Biochemist: The site on this bacterial thioesterase superfamily protein sets a strand edge, which offers backbone hydrogen bonds, beside nonpolar side chains and helices with polar groups of their own. How does a 66-residue minibinder satisfy both kinds of chemistry?

The target is: MKTESERFEIRIEVQSADIDMQNHVNNVVYLQWVQDVATAHWSAIAPQEDQEKLVWVVRRHEIDYKRPALRDDTILARTWIGKASRFAFDRHTEIVRALDGKTLAVARTVWCPVDRNSGRPTEVSHEIRSLFSVIE

The starting binder is: SGWTVEEYAIVKRWKNDSGKKLVDLKLKFKKKGAKPKTVEVTMSKKLFKKMRKINPDKFDTDLDNQ

The predicted pose of the binder on its target:
Amino acid sequence: MKTESERFEIRIEVQSADIDMQNHVNNVVYLQWVQDVATAHWSAIAPQEDQEKLVWVVRRHEIDYKRPALRDDTILARTWIGKASRFAFDRHTEIVRALDGKTLAVARTVWCPVDRNSGRPTEVSHEIRSLFSVIE
Amino acid sequence: SGWTVEEYAIVKRWKNDSGKKLVDLKLKFKKKGAKPKTVEVTMSKKLFKKMRKINPDKFDTDLDNQ
């Protein structure tokens, strides 16, 4: 069973450059938001030593587009870590419109921790796993 | 990504509808070769306390008490 108590959220303003010919936010931009909140989460919470030693590589994105994001929307990107093995961490992300609270997209991203120097998959400490509330 | 947090400011302490204690922060990120940027973040008070304990050298400002 997974706890949702350790959500991390960032606020994002839709940019004019994000808007496609159909006057909606381009679907690729949603993945940029998924990456942005993941990067912010790691950078904010992880000890500096671990940030210098580890690189996170995406192995898989799964995203369901539920509603279009529009010009001038404010976006809330919420994320948490679910199940994690030695080398695969499931990150869940909800993309939400701030004005009305509606979910615009949901994503699952599989991240692999890699040692920056060797370039090989590496384990993360128990401290890191606890800090990010992973489900073993 | 190369972005790291240089400092943070506490903007607001509040509770959501289920009574969970939350903290709104402004985080100042820096990256070599780029202008610093501020990101607005919400996290649980419990997570924020853990973050401060693990990373005690970050500068902070408490705007909620000003």

Structural biologist: All the structures and binding effects here are computed, not measured. The binder's third strand pairs with that edge, E40 and T42 making backbone hydrogen bonds to target R11 and E9. Its helix lies against target A44, I45, P47 and L131.

Biochemist: Take the candidate with K20R and I54F. What do those swaps do?

Structural biologist: Binder K20, in the second strand, grazes target S5, while I54, in the helix, rests on target P47 and L131. The pair is predicted to leave binding about the same. R20 hydrogen-bonds to target S5 and F54 also reaches target E127, but the extra contacts bring no clear benefit, so neither swap is kept.

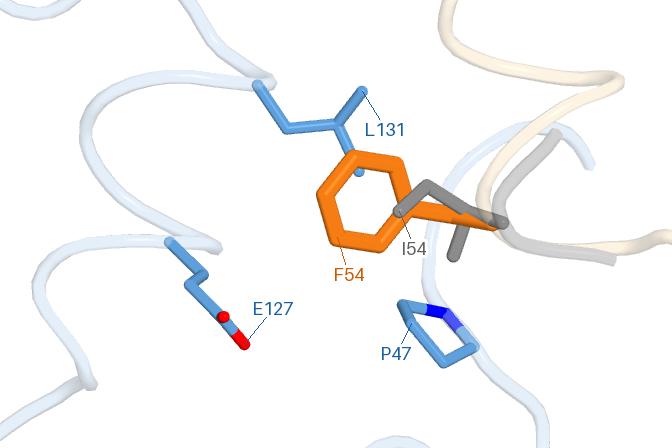
I54F near target P47, E127 and L131, with the old side chain gray, the new one orange and target residues blue. In every panel, a dashed line is a polar contact in that particular model; only those that persist from model to model count as bonds in the text.

Biochemist: What about T4S with L47P?

Structural biologist: T4, in the binder's first strand, brushes target Q51, and L47, in its helix, sits against target I45. This candidate is predicted to diminish binding greatly, and it has no reliable bound arrangement. Proline probably disrupts the helix, since it lacks a backbone NH, though the two swaps aren't separated.

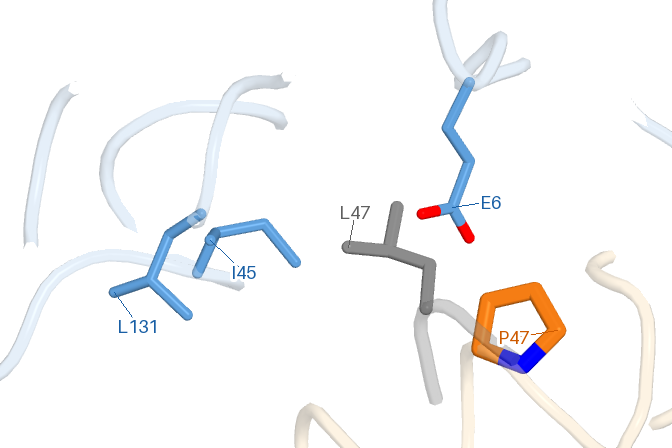
L47P near target E6, I45 and L131.

Biochemist: And M43R alone?

Structural biologist: Binder M43, on the pairing strand, leans on target F8. Arginine is predicted to diminish binding sharply. The complex is too uncertain to read contacts from, but a charged group is probably a poor substitute for methionine on this nonpolar patch.

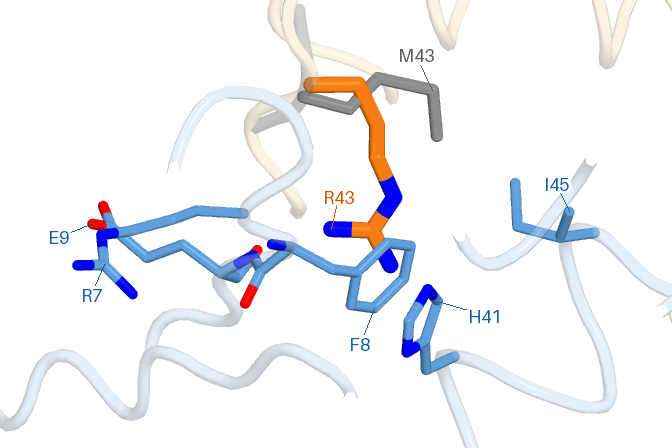
M43R laid onto the earlier design's pose, near target F8, H41 and I45.

Biochemist: How does F29H fare?

Structural biologist: F29, in the binder's second strand, covers target A40 and S43. The swap is predicted to diminish binding. H29 retains only the A40 contact, and binder W3 loses its backbone hydrogen bond to target S43 while gaining contact with target T39. The smaller, more polar ring likely covers this helix less well.

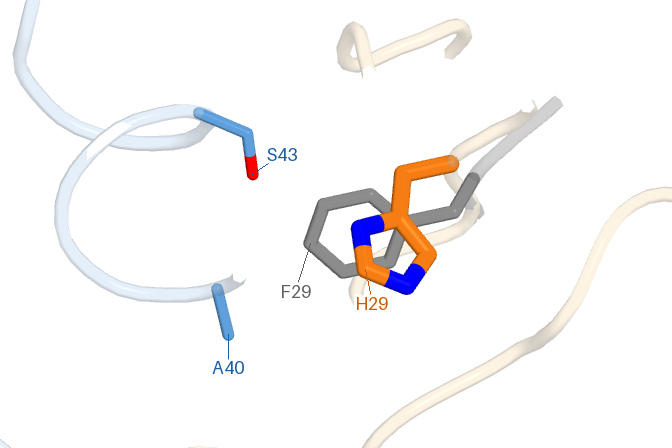
F29H beside target A40 and S43.

Biochemist: Suppose V5H comes with V41K.

Structural biologist: Binder V5, in the first strand, touches target A44, and V41, on the pairing strand, touches target F8. Together the swaps are predicted to diminish binding severely, leaving no dependable pose. Both put polar groups against nonpolar partners, so either could be responsible.

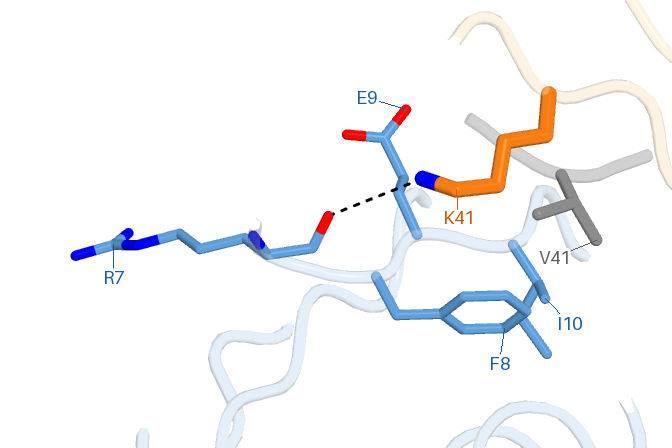
V41K near target R7, F8, E9 and I10.

Biochemist: What of F29Y with V41R?

Structural biologist: Binder F29 lies over target A40 and S43, and V41 against target F8. These swaps, too, are predicted to diminish binding greatly, and the new contacts can't be assigned. I suspect the long, charged arginine in valine's place, although tyrosine may contribute.

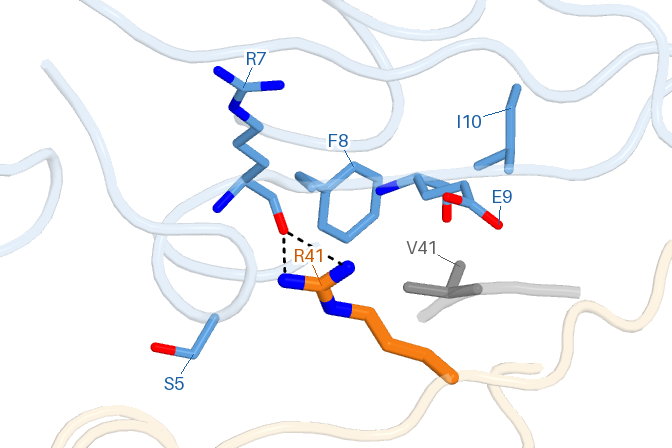
V41R near target R7, F8, E9 and I10.

Biochemist: And K20H with V41I?

Structural biologist: Binder K20 only skims target S5, whereas V41 nestles against target F8. The combination is predicted to diminish binding by a wide margin, with no trustworthy placement. Isoleucine is still nonpolar and adds just one carbon, so space at position 41 may be tight, but K20H clouds that inference.

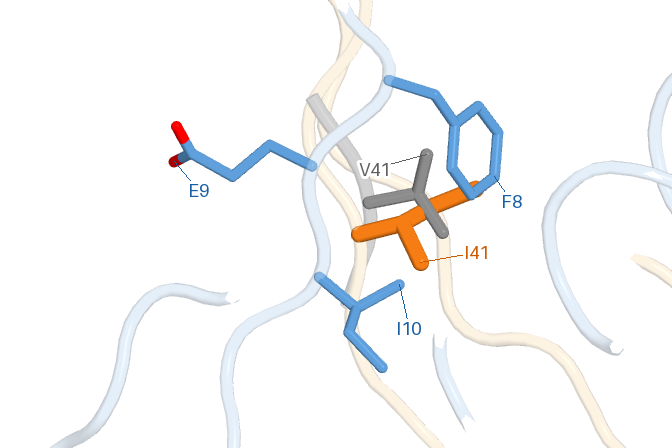
V41I beside target F8, E9 and I10.

Biochemist: What does V41H do by itself?

Structural biologist: Here only the valine touching target F8 changes, and that is predicted to diminish binding drastically. No reliable complex emerges. Every replacement at binder position 41 is larger than valine, so crowding beside the paired strands would fit them all, with polarity perhaps adding to the cost.

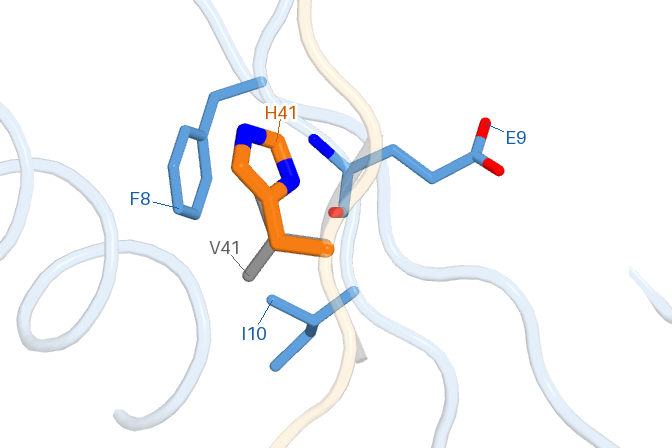
V41H beside target F8, E9 and I10.

Biochemist: How about M43V and K50E?

Structural biologist: Binder M43 meets target F8, and K50, in the helix, lies along target L131. The pair is predicted to diminish binding steeply, and its pose is unresolved. Valine may lack methionine's reach, while glutamate shortens the side chain at position 50 and reverses its charge. The start remains the best design so far.

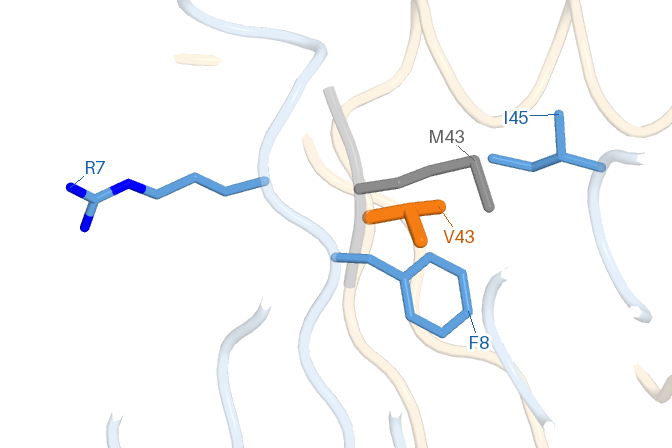
M43V near target R7, F8 and I45.

Biochemist: What happens with I54S?

Structural biologist: Binder I54 makes nonpolar contact with target P47 and L131. Serine is predicted to boost binding. It trades those contacts for a hydrogen bond to the backbone of target I45. A small hydroxyl side chain probably suits the end of that target helix, where backbone groups can lack partners. This becomes the best design so far.

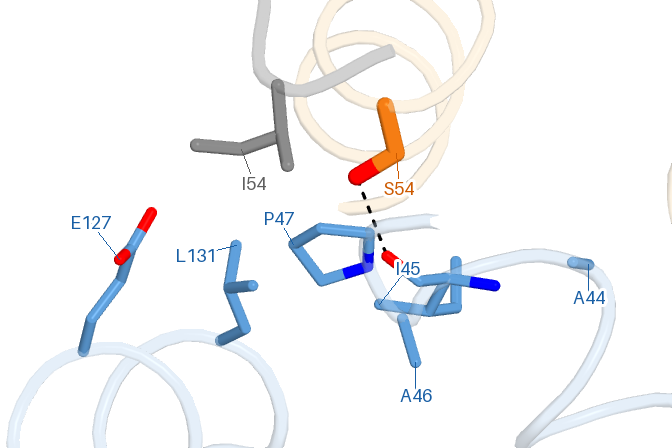
I54S near target I45, P47 and L131.

Biochemist: With S54 in place, what do R52E and D60Y do?

Structural biologist: Neither binder R52, in the helix, nor D60, in the fourth strand, touches the target consistently. Swapping them is predicted to boost binding, and both swaps carry forward. The new residues make no lasting contact either. Binder K50 gains a hydrogen bond to the backbone of target L131, while target E6 loses a salt bridge with binder K20 and a hydrogen bond with binder S44. Those contacts don't clearly explain the gain.

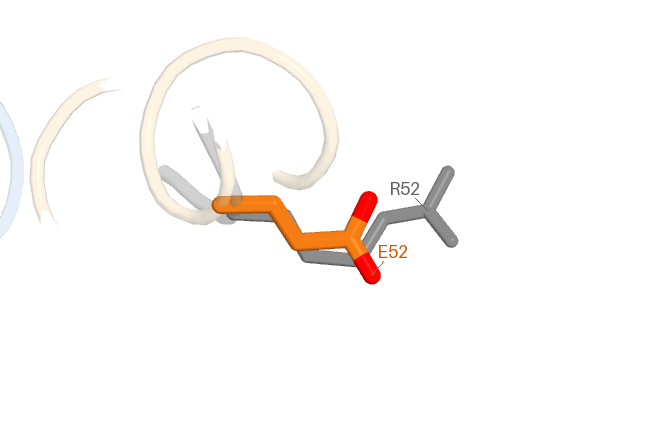
R52E, with no target residue close enough to be drawn.

Biochemist: And adding L27I with F59P?

Structural biologist: Binder L27, in the second strand, just reaches target A44, and F59, in a loop, has no regular target partner. This candidate is predicted to boost binding and becomes the best design so far. I27 still only grazes A44 and P59 has no steady contact, though binder W3 now rests on target T39. Isoleucine favors strands and proline stiffens loops, so the effect may come through the binder's own shape, but neither swap can take sole credit.

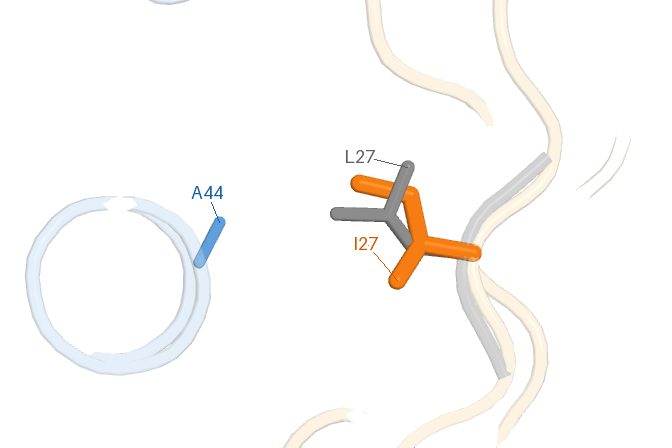
L27I beside target A44.

Biochemist: What about L47M with S54W?

Structural biologist: In this design binder L47 contacts target F8 and I45, and S54 bonds to the backbone of I45. The swaps are predicted to diminish binding. M47 keeps leucine's partners and adds target E6, W54 spreads over target P47, E127 and L131, and binder S1 gains a hydrogen bond to target S43. Losing the S54 backbone bond may outweigh all of that, though methionine could share the blame.

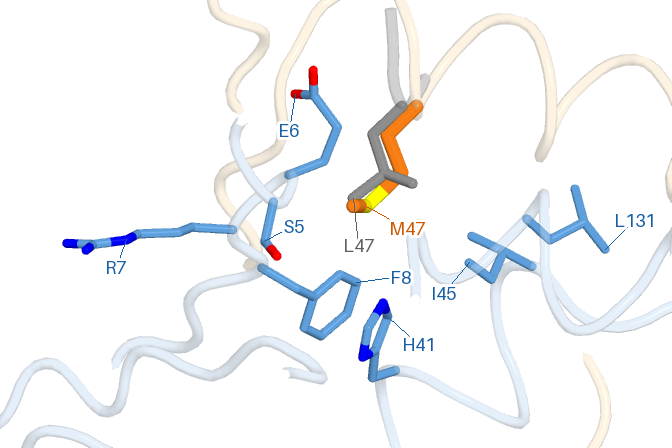
L47M near target E6, F8 and I45.

Biochemist: And F29Y with S54Y?

Structural biologist: Binder F29 now spans target A40, S43 and A44, while S54 holds the backbone of target I45. The two tyrosines are predicted to diminish binding. Y29 keeps the ring's contacts and hydrogen-bonds to the A40 backbone. Y54 lies against target P47 and E127 and bonds to the latter, but the I45 bond goes, as do those from binder K50 to the backbone of target S130 and L131. Bulk at position 54 may disturb these backbone interactions, although that swap isn't isolated.

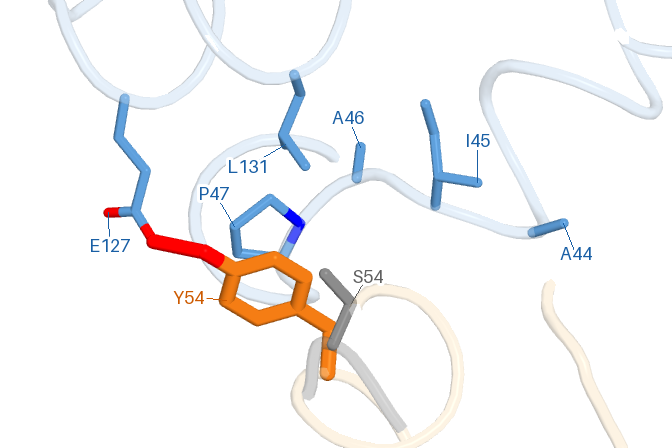
S54Y near target I45, P47, E127 and L131.

Biochemist: How does T4L compare with the best design so far?

Structural biologist: Binder T4 lightly touches target Q48 and Q51. Predicted binding is essentially unchanged with leucine, so threonine stays. L4 sits more fully against both glutamines and binder S54 picks up target P47, but binder W3 loses target T39. The gains and the loss may cancel.

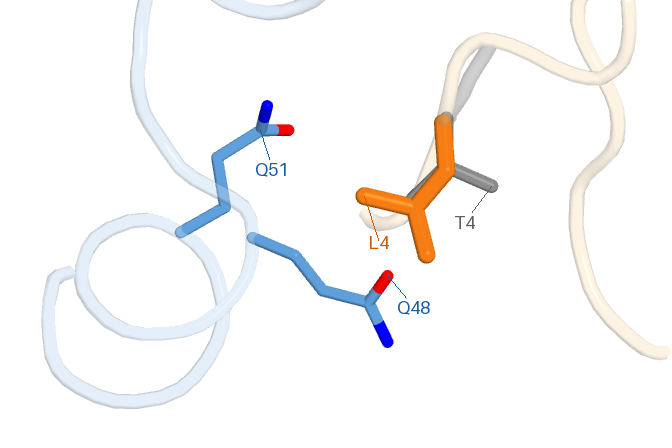
T4L beside target Q48 and Q51.

Biochemist: Consider F29L together with M43Q.

Structural biologist: Binder F29 covers target A40, S43 and A44, and M43 rests on target F8. This pair is predicted to diminish binding greatly. L29 hardly reaches A40 and S43, while Q43 still meets F8. New salt bridges, from binder K37 to target D36 and binder E40 to target R11, don't compensate. The likely costs are the missing ring and a polar amide on a nonpolar surface, in unknown proportion.

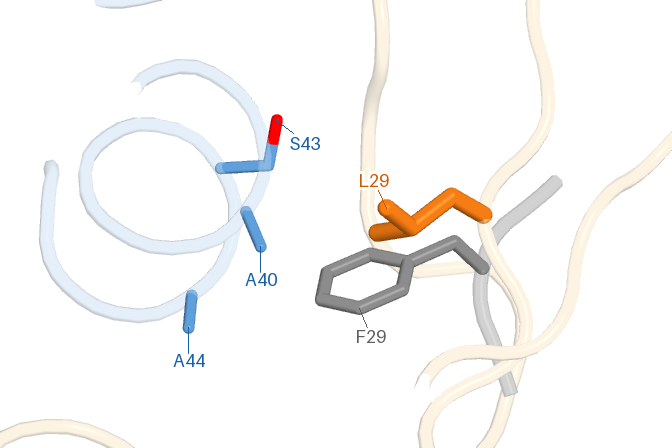
F29L beside target A40, S43 and A44.

Biochemist: What does L63I do?

Structural biologist: L63 sits in a binder loop without persistent target contact. The swap is predicted to make little difference to binding and isn't kept. Isoleucine finds no steady partner either, which probably explains why so similar a side chain matters so little.

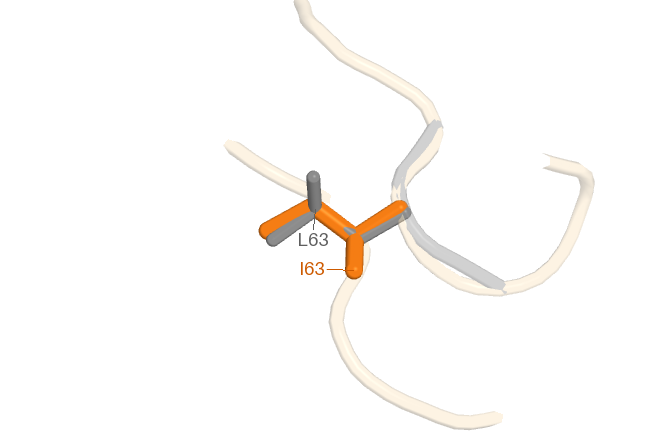
L63I, with no target residue close enough to be drawn.

Biochemist: Which candidate ranks highest overall?

Structural biologist: The one carrying L27I, R52E, I54S, F59P and D60Y. Together these swaps are predicted to boost binding greatly over the start, and the interface is modelled with confidence.

Its sequence is: SGWTVEEYAIVKRWKNDSGKKLVDLKIKFKKKGAKPKTVEVTMSKKLFKKMEKSNPDKPYTDLDNQ

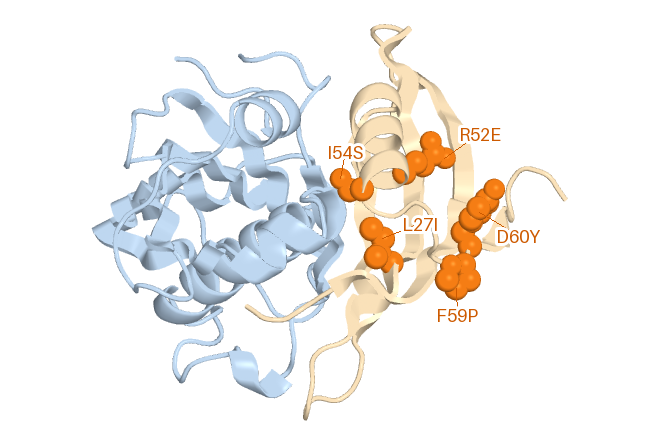
The whole final complex, with the target pale blue, the binder pale orange and side chains that differ from the start as orange spheres.

Biochemist: So what does this target want from a binder?

Structural biologist: The predictions favor a paired strand with closely fitted nonpolar side chains. Binder E40 and T42 supply the backbone bonds to target R11 and E9, V39 meets target I10, and V41 and M43 meet target F8. Position 41 appears to need a compact valine, and position 43 a longer, nonpolar methionine. Over the target's helix, the models favor phenylalanine at binder position 29, with W3, L47 and M51 completing the cover from target T39 to I45.

Around that core, they favor polar groups that reach the target's backbone. The clearest case is the small serine at binder position 54, bonding to target I45, joined by binder N55 to target A44 and binder K50 to target S130 and L131. Binder K46 adds a salt bridge with target E6. The retained swaps at positions 27, 52, 59 and 60 seem to act indirectly and are supported only as pairs.

The predictions argue against charged or ill-fitting side chains beside target F8 and a smaller residue at binder position 29. They probably also disfavor proline within the binder's helix and a bulky ring in place of S54, even when that ring touches more of the target.